Designing a minibinder for the TRAM domain of RimO

A lone tryptophan sits on a strand of the TRAM domain of RimO, the ribosomal protein uS12 methylthiotransferase from Thiobacillus denitrificans. Around it lies our target site, rich in aspartate and glutamate, with a few nonpolar and aromatic side chains mixed in. The binder is a three-helix protein of 92 residues.

Target sequence: DAKIGRTIEVLVDEEDEVGTLARSHADAPEIDGVVYLEGVFGLKPGTRLTVKVDEADAHDLWATPV

Starting binder: SELRRRFRAVAADVLKELRAEADKLIAISRANGGLASVKRELRAELEAIVRVKRAELLRRLRRVGTSPEGKRLIRHYMRVFENIAAEMKEQI

Predicted structure:
């Protein structure tokens, strides 16, 4: 997928038992689904961070903080 | 994909249950002043609970699906589970 391997900025929305749910920051508005940061905890909503996309589907991304 | 979301939801449910058990043990550890011998016993108890929940997670994920993508997702969420469980043990 063309999105895999990209480094993007995300904003944290919420946390659940699996990890952090985020969305793309304004500088990547074409990414309109959820960005899952699995295993990532302790981030407050609104936190900005840079992540690398590991996997993607039509709507959502899975990524890891860099 | 909706398969990935379903797998994630199952993992979240099991981890919620595990968190509830871990929190009870953490509270007991703190009530006993964090004594090392007490911590060792509580960690062993948590390990036993983790073993039960690991088996439950695997069974439930297999019920969602065992297609090639499903098998990949099983391996992924089992790894996520192991990492989070290890962090819970460290909190005791």
């Amino acid at each position: 997928d063309a999105k895999i391997g990209r480094t993007i900025e995300v904003l944290v929305d919420e946390e659940d038992e699996v990890g952090t749910l985020a969305r793309s920051h304004a500088d990547a508005p074409e990414i309109d689904g959820v960005v899952y940061l699995e295993g990532v905890f302790g981030l407050k909503p609104g936190t900005r961070l840079t992540v690398k996309v590991d996997e993607a589907d039509a709507h959502d991304l899975w990524a890891t903080p860099v | 994909s909706e398969l990935r979301r379903r797998f994630r939801a199952v993992a979240a449910d099991v981890l919620k249950e595990l968190r509830a058990e871990a929190d009870k043990l953490i509270a007991i550890s703190r009530a006993n002043g964090g004594l090392a011998s007490v911590k060792r016993e509580l960690r062993a108890e948590l390990e036993a609970i983790v073993r039960v929940k690991r088996a439950e997670l695997l069974r439930r994920l297999r019920r969602v699906g065992t297609s090639p993508e499903g098998k990949r997702l099983i391996r992924h969420y089992m790894r996520v589970f192991e990492n989070i469980a290890a962090e819970m043990k460290e909190q005791i």

All structures and binding effects here come from computation rather than experiment. Each variant is built on the running best, initially the starting binder, and compared with it. Target residues are labelled as such; all others belong to the binder.

1. Ile84, on helix 3, rests against target Val18 and Phe41. Does Ile84→Ala favour predicted binding or disfavour it? Result: It favours it, and this variant becomes the running best. Ala84 makes no lasting contact, but Glu2 gains a backbone hydrogen bond to target Asp57, and Arg19 replaces Lys16 against target Glu17, forming a salt bridge. The smaller side chain may let the helices settle more comfortably.

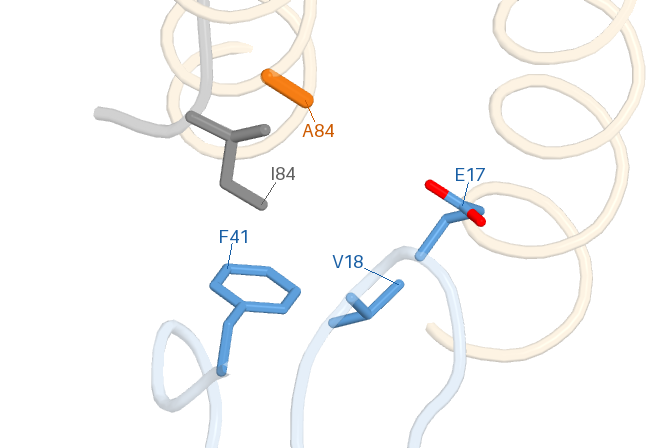
Ile84→Ala, with the old side chain in gray, the new one in orange, and target Glu17, Val18 and Phe41 in blue. Only one of the repeated predictions is pictured each time, with dashes for its possible hydrogen bonds; some don't hold up in repeat predictions, and the text doesn't count them.

2. Leu15, on helix 1, touches target Glu17, while Arg63, on helix 2, has no stable partner on the target. Is Leu15→Ile with Arg63→Glu a neutral change? Result: No, it is predicted to be detrimental. Ile15 still touches target Glu17 and Glu63 makes no contact, but the Arg19 salt bridge disappears. Either the altered branching or the extra negative charge could be responsible.

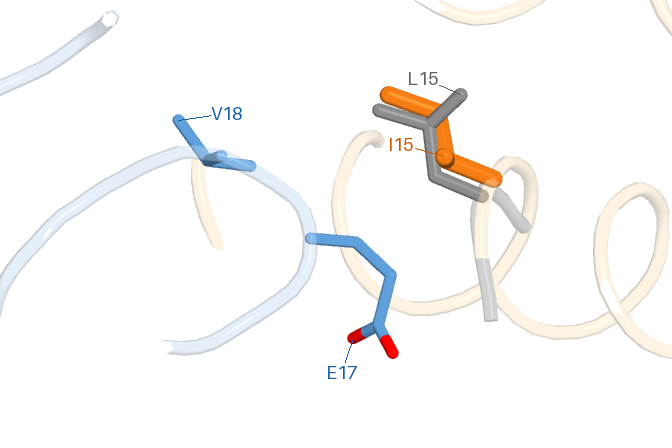
Leu15→Ile beside target Glu17 and Val18.

3. Arg5, on helix 1, forms salt bridges with target Asp57 and Asp60. Should Arg5→Asn be avoided? Result: Yes, predicted binding drops sharply. Asn5 hydrogen-bonds to target Tyr36 and Asp60 and touches target Trp62, while Arg19 loses its salt bridge. Neutral hydrogen bonds seem a poor replacement for charge pairing at this acidic loop.

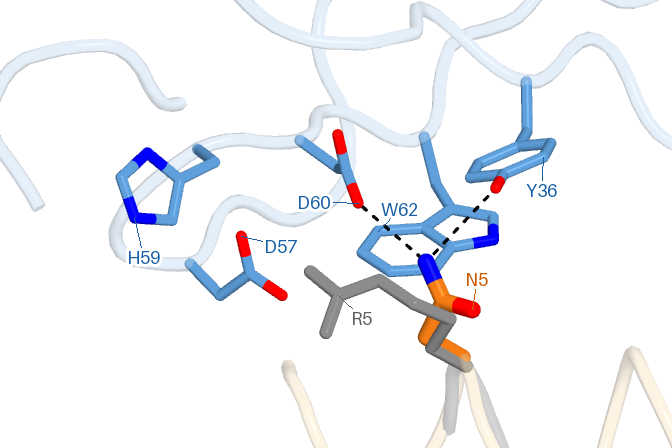
Arg5→Asn among target Tyr36, Asp57, His59, Asp60 and Trp62.

4. Leu73, on helix 3, has no persistent target contact. Is the Leu73→Tyr variant expected to bind less or more avidly than the running best? Result: About equally, so it is not kept. Tyr73 hydrogen-bonds to target Glu55, but Arg72 loses its salt bridge to that same residue. Gain and loss may cancel.

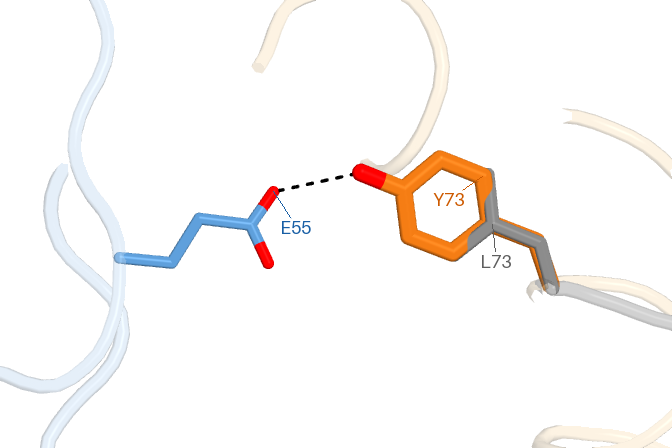
Leu73→Tyr beside target Glu55.

5. Arg4, on helix 1, forms salt bridges with target Glu38 and Glu55 and lies against target Trp62. Does predicted binding rise after Arg4→Pro? Result: No, it falls steeply. The binder can no longer be placed reliably on the target. Proline removes the charge and the long side chain, probably undoing those contacts, and may also disturb the helix.

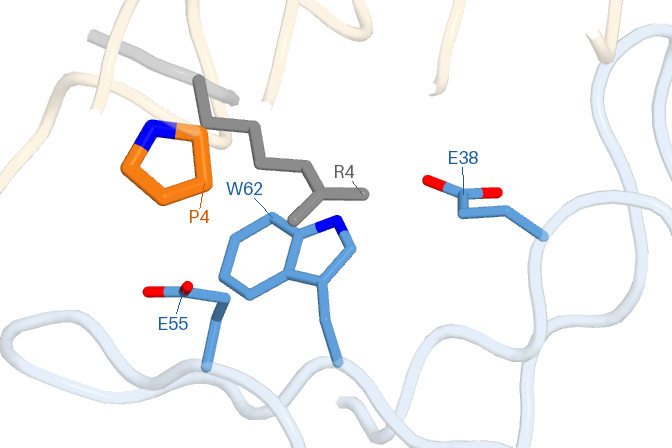
Arg4→Pro with target Glu38, Glu55 and Trp62.

6. Neither Ile26 on helix 1 nor Arg51 on helix 2 steadily touches the target. Does Ile26→Glu with Arg51→Ala favour predicted binding or disfavour it? Result: Neither, it seems, and the running best stands. The new residues also stay out of the interface, which may explain why the shift toward negative charge is tolerated.

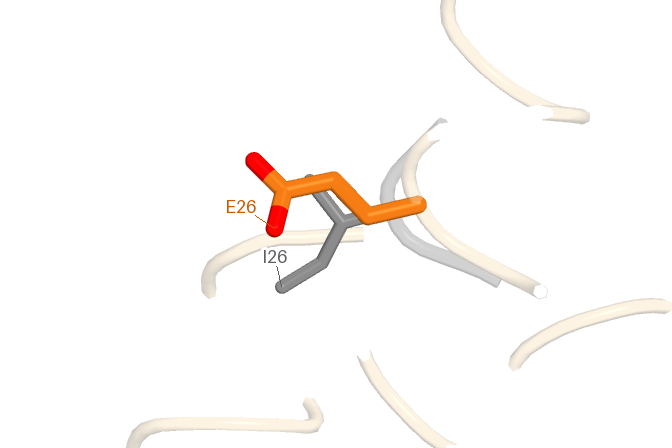
Ile26→Glu, with no target residue near enough to draw.

7. Arg4 links target Glu38, Glu55 and Trp62. Is Arg4→Lys, which keeps the positive charge, neutral for binding? Result: No, it is detrimental in the model. The binder shifts, and Lys4 pairs with target Asp57 and Asp60 while touching target Trp62. Arg5 loses its bridge to target Asp60 and, among other rearrangements, Glu69 comes close to the like-charged target Asp57. Charge alone appears insufficient at position 4.

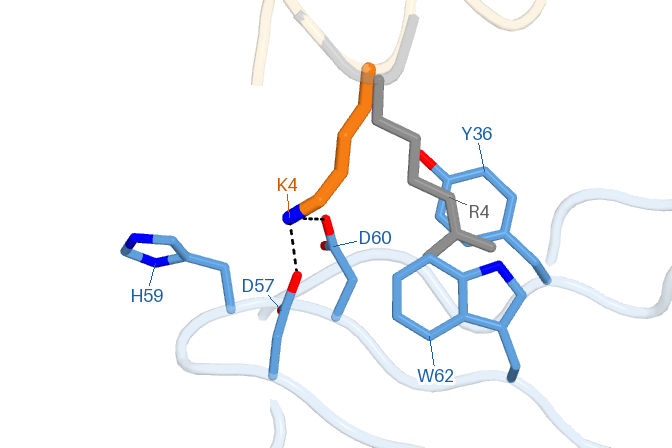
Arg4→Lys, with the old binder laid onto the new pose, near target Tyr36, Asp57, His59, Asp60 and Trp62.

8. Arg4→Phe puts an aromatic ring where arginine meets target Trp62, Glu38 and Glu55. Should this substitution be avoided? Result: Yes, computed binding drops a long way. No dependable bound arrangement emerges. A ring could in principle stack on tryptophan, but it cannot form salt bridges, which is the likely problem.

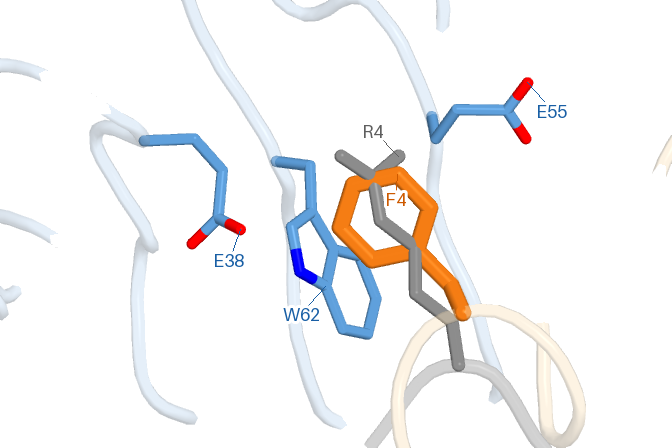
Arg4→Phe with target Glu38, Glu55 and Trp62.

9. Leu15 leans on the acidic target Glu17. Is the Leu15→Arg variant predicted to bind less or more avidly than the running best? Result: Far less avidly. The binder sits differently, and Arg15 finds no lasting partner on the target. Leucine's nonpolar packing may help set the register of helix 1, and a nearby opposite charge does not guarantee a salt bridge.

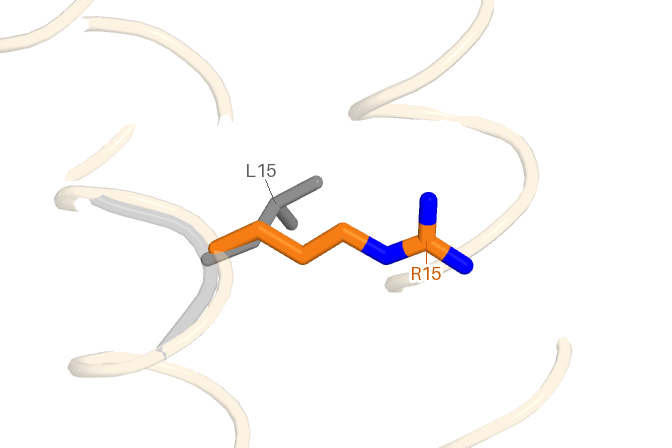
Leu15→Arg, with the old binder laid onto the new pose and no target residue within drawing range.

10. Arg4 contacts target Glu38, Glu55 and Trp62, and Arg5 pairs with target Asp57 and Asp60. Does modelled binding rise after Arg4→Val with Arg5→Asn? Result: No, it falls. The binder adopts another orientation, in which neither new residue holds the target. Lost salt bridges are a plausible cause, though the contacts do not explain why the pair costs less than Arg5→Asn alone.

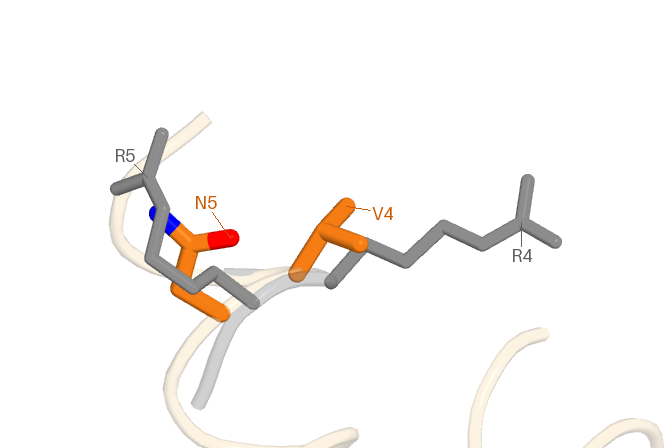
Arg4→Val and Arg5→Asn, with the old binder overlaid on the new pose and no target residue close enough to show.

11. Ser1, in the loop before helix 1, makes a backbone hydrogen bond to target Asp57. Does Ser1→Asp favour predicted binding or disfavour it? Result: It strongly disfavours it. Asp1 loses hold of the target, and the Glu2 hydrogen bond and Arg19 salt bridge go too. Repulsion between carboxylates probably pushes the chain end away.

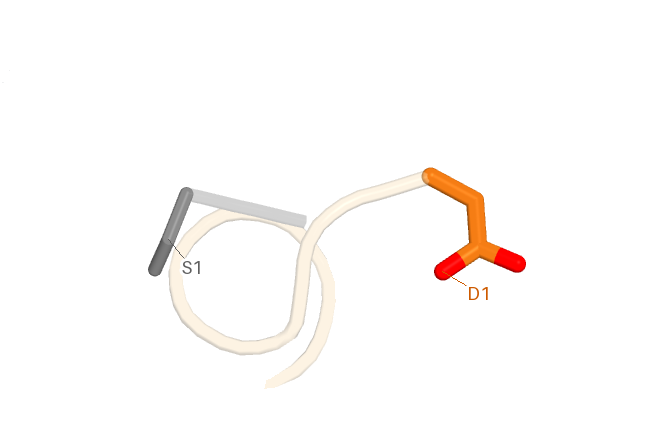
Ser1→Asp, with the old binder laid onto the new pose and no target residue near enough to draw.

12. On helix 1, Arg8 forms salt bridges with target Asp16 and Glu38 and lies across target Val18 and Tyr36, while Ala12 just grazes target Asp16 and Val18. Is Arg8→Lys with Ala12→Thr a neutral change? Result: No, it is predicted to weaken binding. The binder docks differently, with neither new residue in stable contact. Lysine's shorter reach or threonine's added bulk could be the cause; this variant cannot separate them.

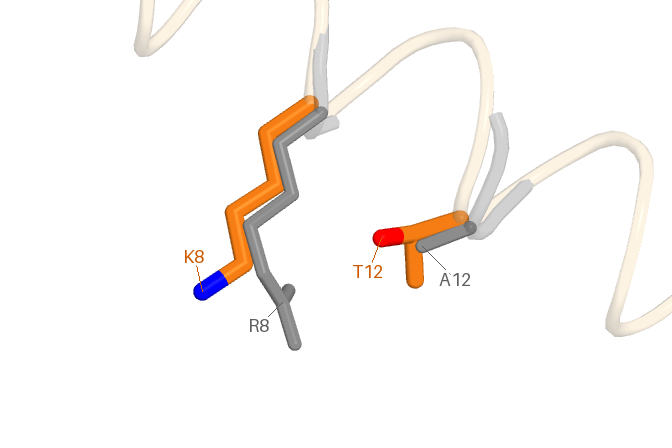
Arg8→Lys and Ala12→Thr, with the old binder overlaid on the new pose and no target residue within drawing range.

13. Arg8→Phe changes only the side chain that spans target Asp16, Val18, Tyr36 and Glu38. Should it be avoided? Result: Yes, predicted binding plunges. The model yields no trustworthy placement for the binder. Phenylalanine might supply packing, but it presumably leaves the target's acids without the partner they need.

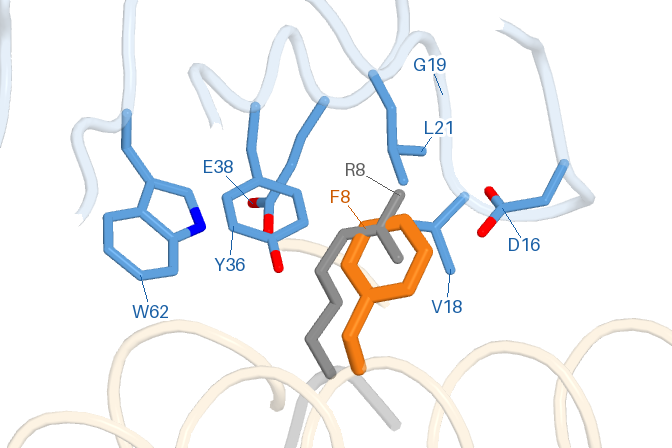
Arg8→Phe among target Asp16, Val18, Gly19, Leu21, Tyr36, Glu38 and Trp62.

14. Arg19, on helix 1, both rests on target Glu17 and forms a salt bridge with it. Is the Arg19→Lys variant expected to bind less or more avidly than the running best? Result: About equally, so Arg19 stays. Lys19 keeps the packing without the salt bridge, suggesting that this bridge contributes little.

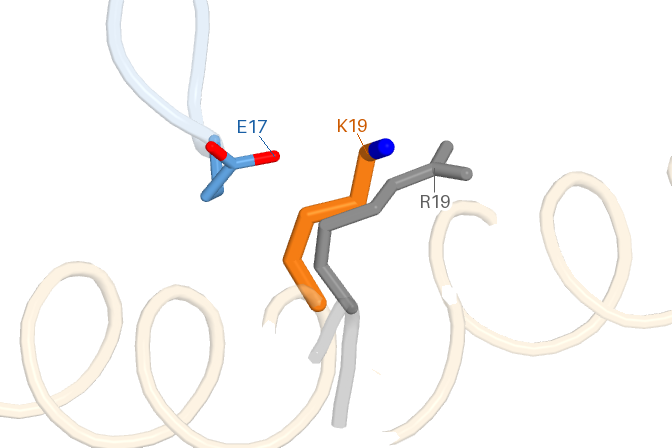
Arg19→Lys beside target Glu17.

15. Val52 on helix 2 and Glu87 on helix 3 both lack stable target contacts. Does predicted binding rise after Val52→Pro with Glu87→Asn? Result: Yes, it rises, and both substitutions join Ala84 in the running best. Pro52 stays out of contact, but Asn87 meets target Phe41, Val80 settles against target Glu38 and Gly39, and Asn83 hydrogen-bonds to the backbone of target Gly39. Glu2 and Arg19 lose their contacts. Closer engagement of helix 3 probably outweighs those losses, though it could stem from the asparagine, from proline reshaping the bundle, or from both.

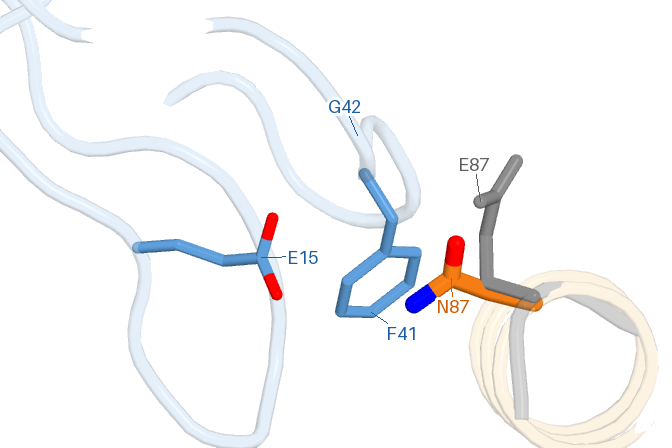
Glu87→Asn, with the old binder laid onto the new pose, near target Glu15, Phe41 and Gly42.

16. In the new running best, Arg4 still joins target Glu38, Glu55 and Trp62. Does Arg4→Lys favour or disfavour modelled binding here? Result: It disfavours it. Lys4 keeps the contacts with target Glu55 and Trp62 but loses the bridge to target Glu38. Arginine's broad guanidinium group seems better able to span these acids than lysine's single amine.

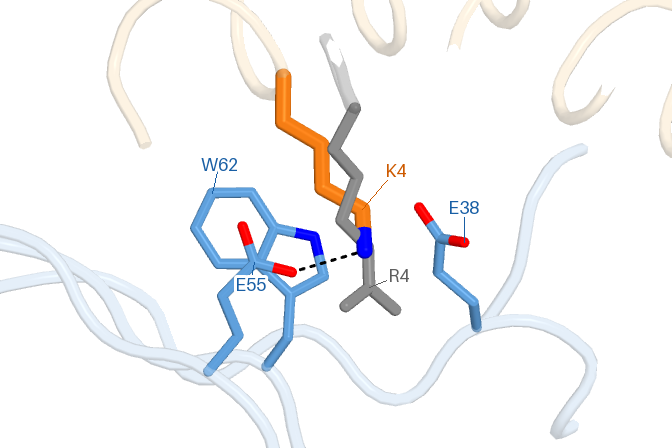
Arg4→Lys with target Glu38, Glu55 and Trp62.

17. Leu73 still has no steady partner on the target. Is Leu73→Tyr a neutral change in this background? Result: No, it is predicted to be beneficial, and it enters the running best. Tyr73 again hydrogen-bonds to target Glu55, but this time no other contact is lost in exchange. That may explain the difference from variant 4, and it is a reason to retest substitutions after an interface changes.

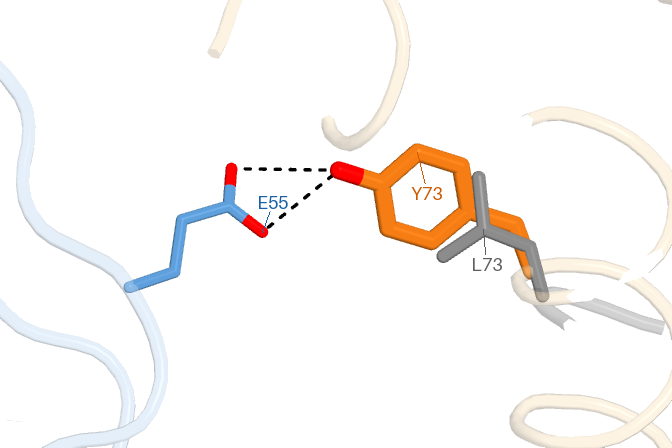
Leu73→Tyr next to target Glu55.

18. His76, on helix 3, hydrogen-bonds to target Glu38. Should His76→Met be avoided? Result: Yes, computed binding drops. Met76 makes no lasting contact, and Lys16, which touches target Glu17 in the running best, lets go. The likely cost is the hydrogen bond, which methionine's side chain cannot donate.

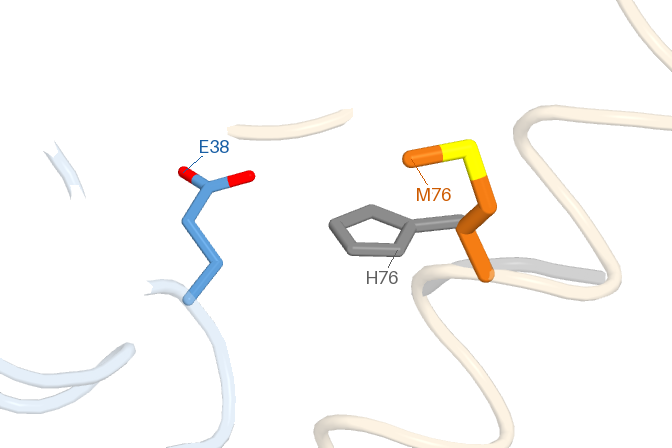
His76→Met beside target Glu38.

19. Arg4 holds target Glu38, Glu55 and Trp62, while Leu15 touches target Glu17. Is the variant with Arg4→Trp and Leu15→Val predicted to bind less or more avidly than the running best? Result: Far less avidly. No convincing complex is modelled. This resembles Arg4→Phe, so the missing arginine is a reasonable suspect, but Val15 may contribute too.

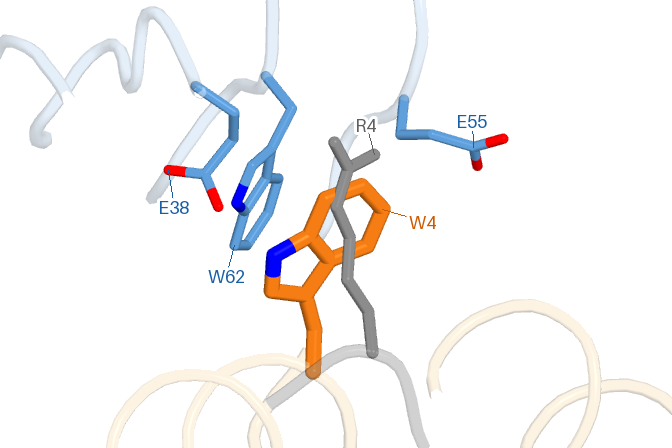
Arg4→Trp with target Glu38, Glu55 and Trp62.

The overall best is variant 17, carrying Val52→Pro, Leu73→Tyr, Ile84→Ala and Glu87→Asn. It is predicted to bind far better than the starting binder, and its interface is modelled with confidence.

Final binder: SELRRRFRAVAADVLKELRAEADKLIAISRANGGLASVKRELRAELEAIVRPKRAELLRRLRRVGTSPEGKRYIRHYMRVFENAAANMKEQI

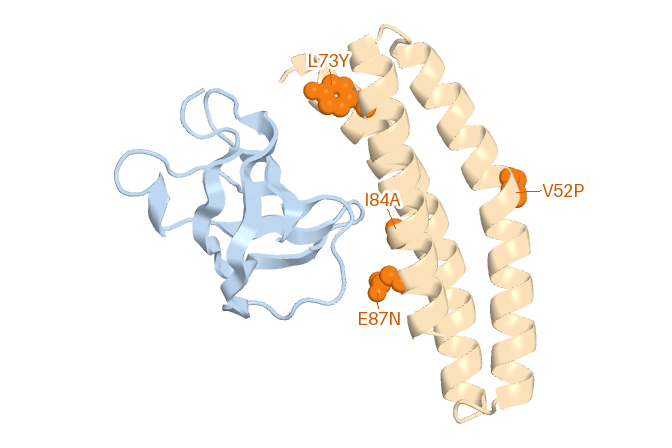
The whole final complex, with the target in pale blue, the binder in pale orange, and side chains that differ from the start as orange spheres.

What does this target want from a binder? Above all, the predictions favour arginines on helix 1 that combine salt bridges with packing. Arg4 pairs with target Glu38 and Glu55, Arg5 with target Asp57 and Asp60, and Arg8 with target Asp16 and Glu38, and each lies against target Trp62 in the final model. On either side of them, the predictions prefer serine at position 1, which ends up hydrogen-bonded to target Glu55, and leucine at position 15, against target Glu17.

On helix 3, they favour hydrogen-bond donors facing the acids: Tyr73 for target Glu55 and His76 for target Glu38, joined there by the untested Tyr77. Farther along, modestly sized Val80, Asn83, Ala84 and Asn87 fit against the loop bearing target Gly39 and Phe41, with alanine preferred to isoleucine at position 84.

The predictions argue against replacing Arg4, Arg5 or Arg8, even with lysine at position 4. They also disfavour aspartate at position 1, arginine at position 15 and methionine at position 76. Positions 19, 26 and 51 look more forgiving, at least for the substitutions tried. On this acidic surface, the placement and shape of a positive side chain appear to matter more than the binder's total charge.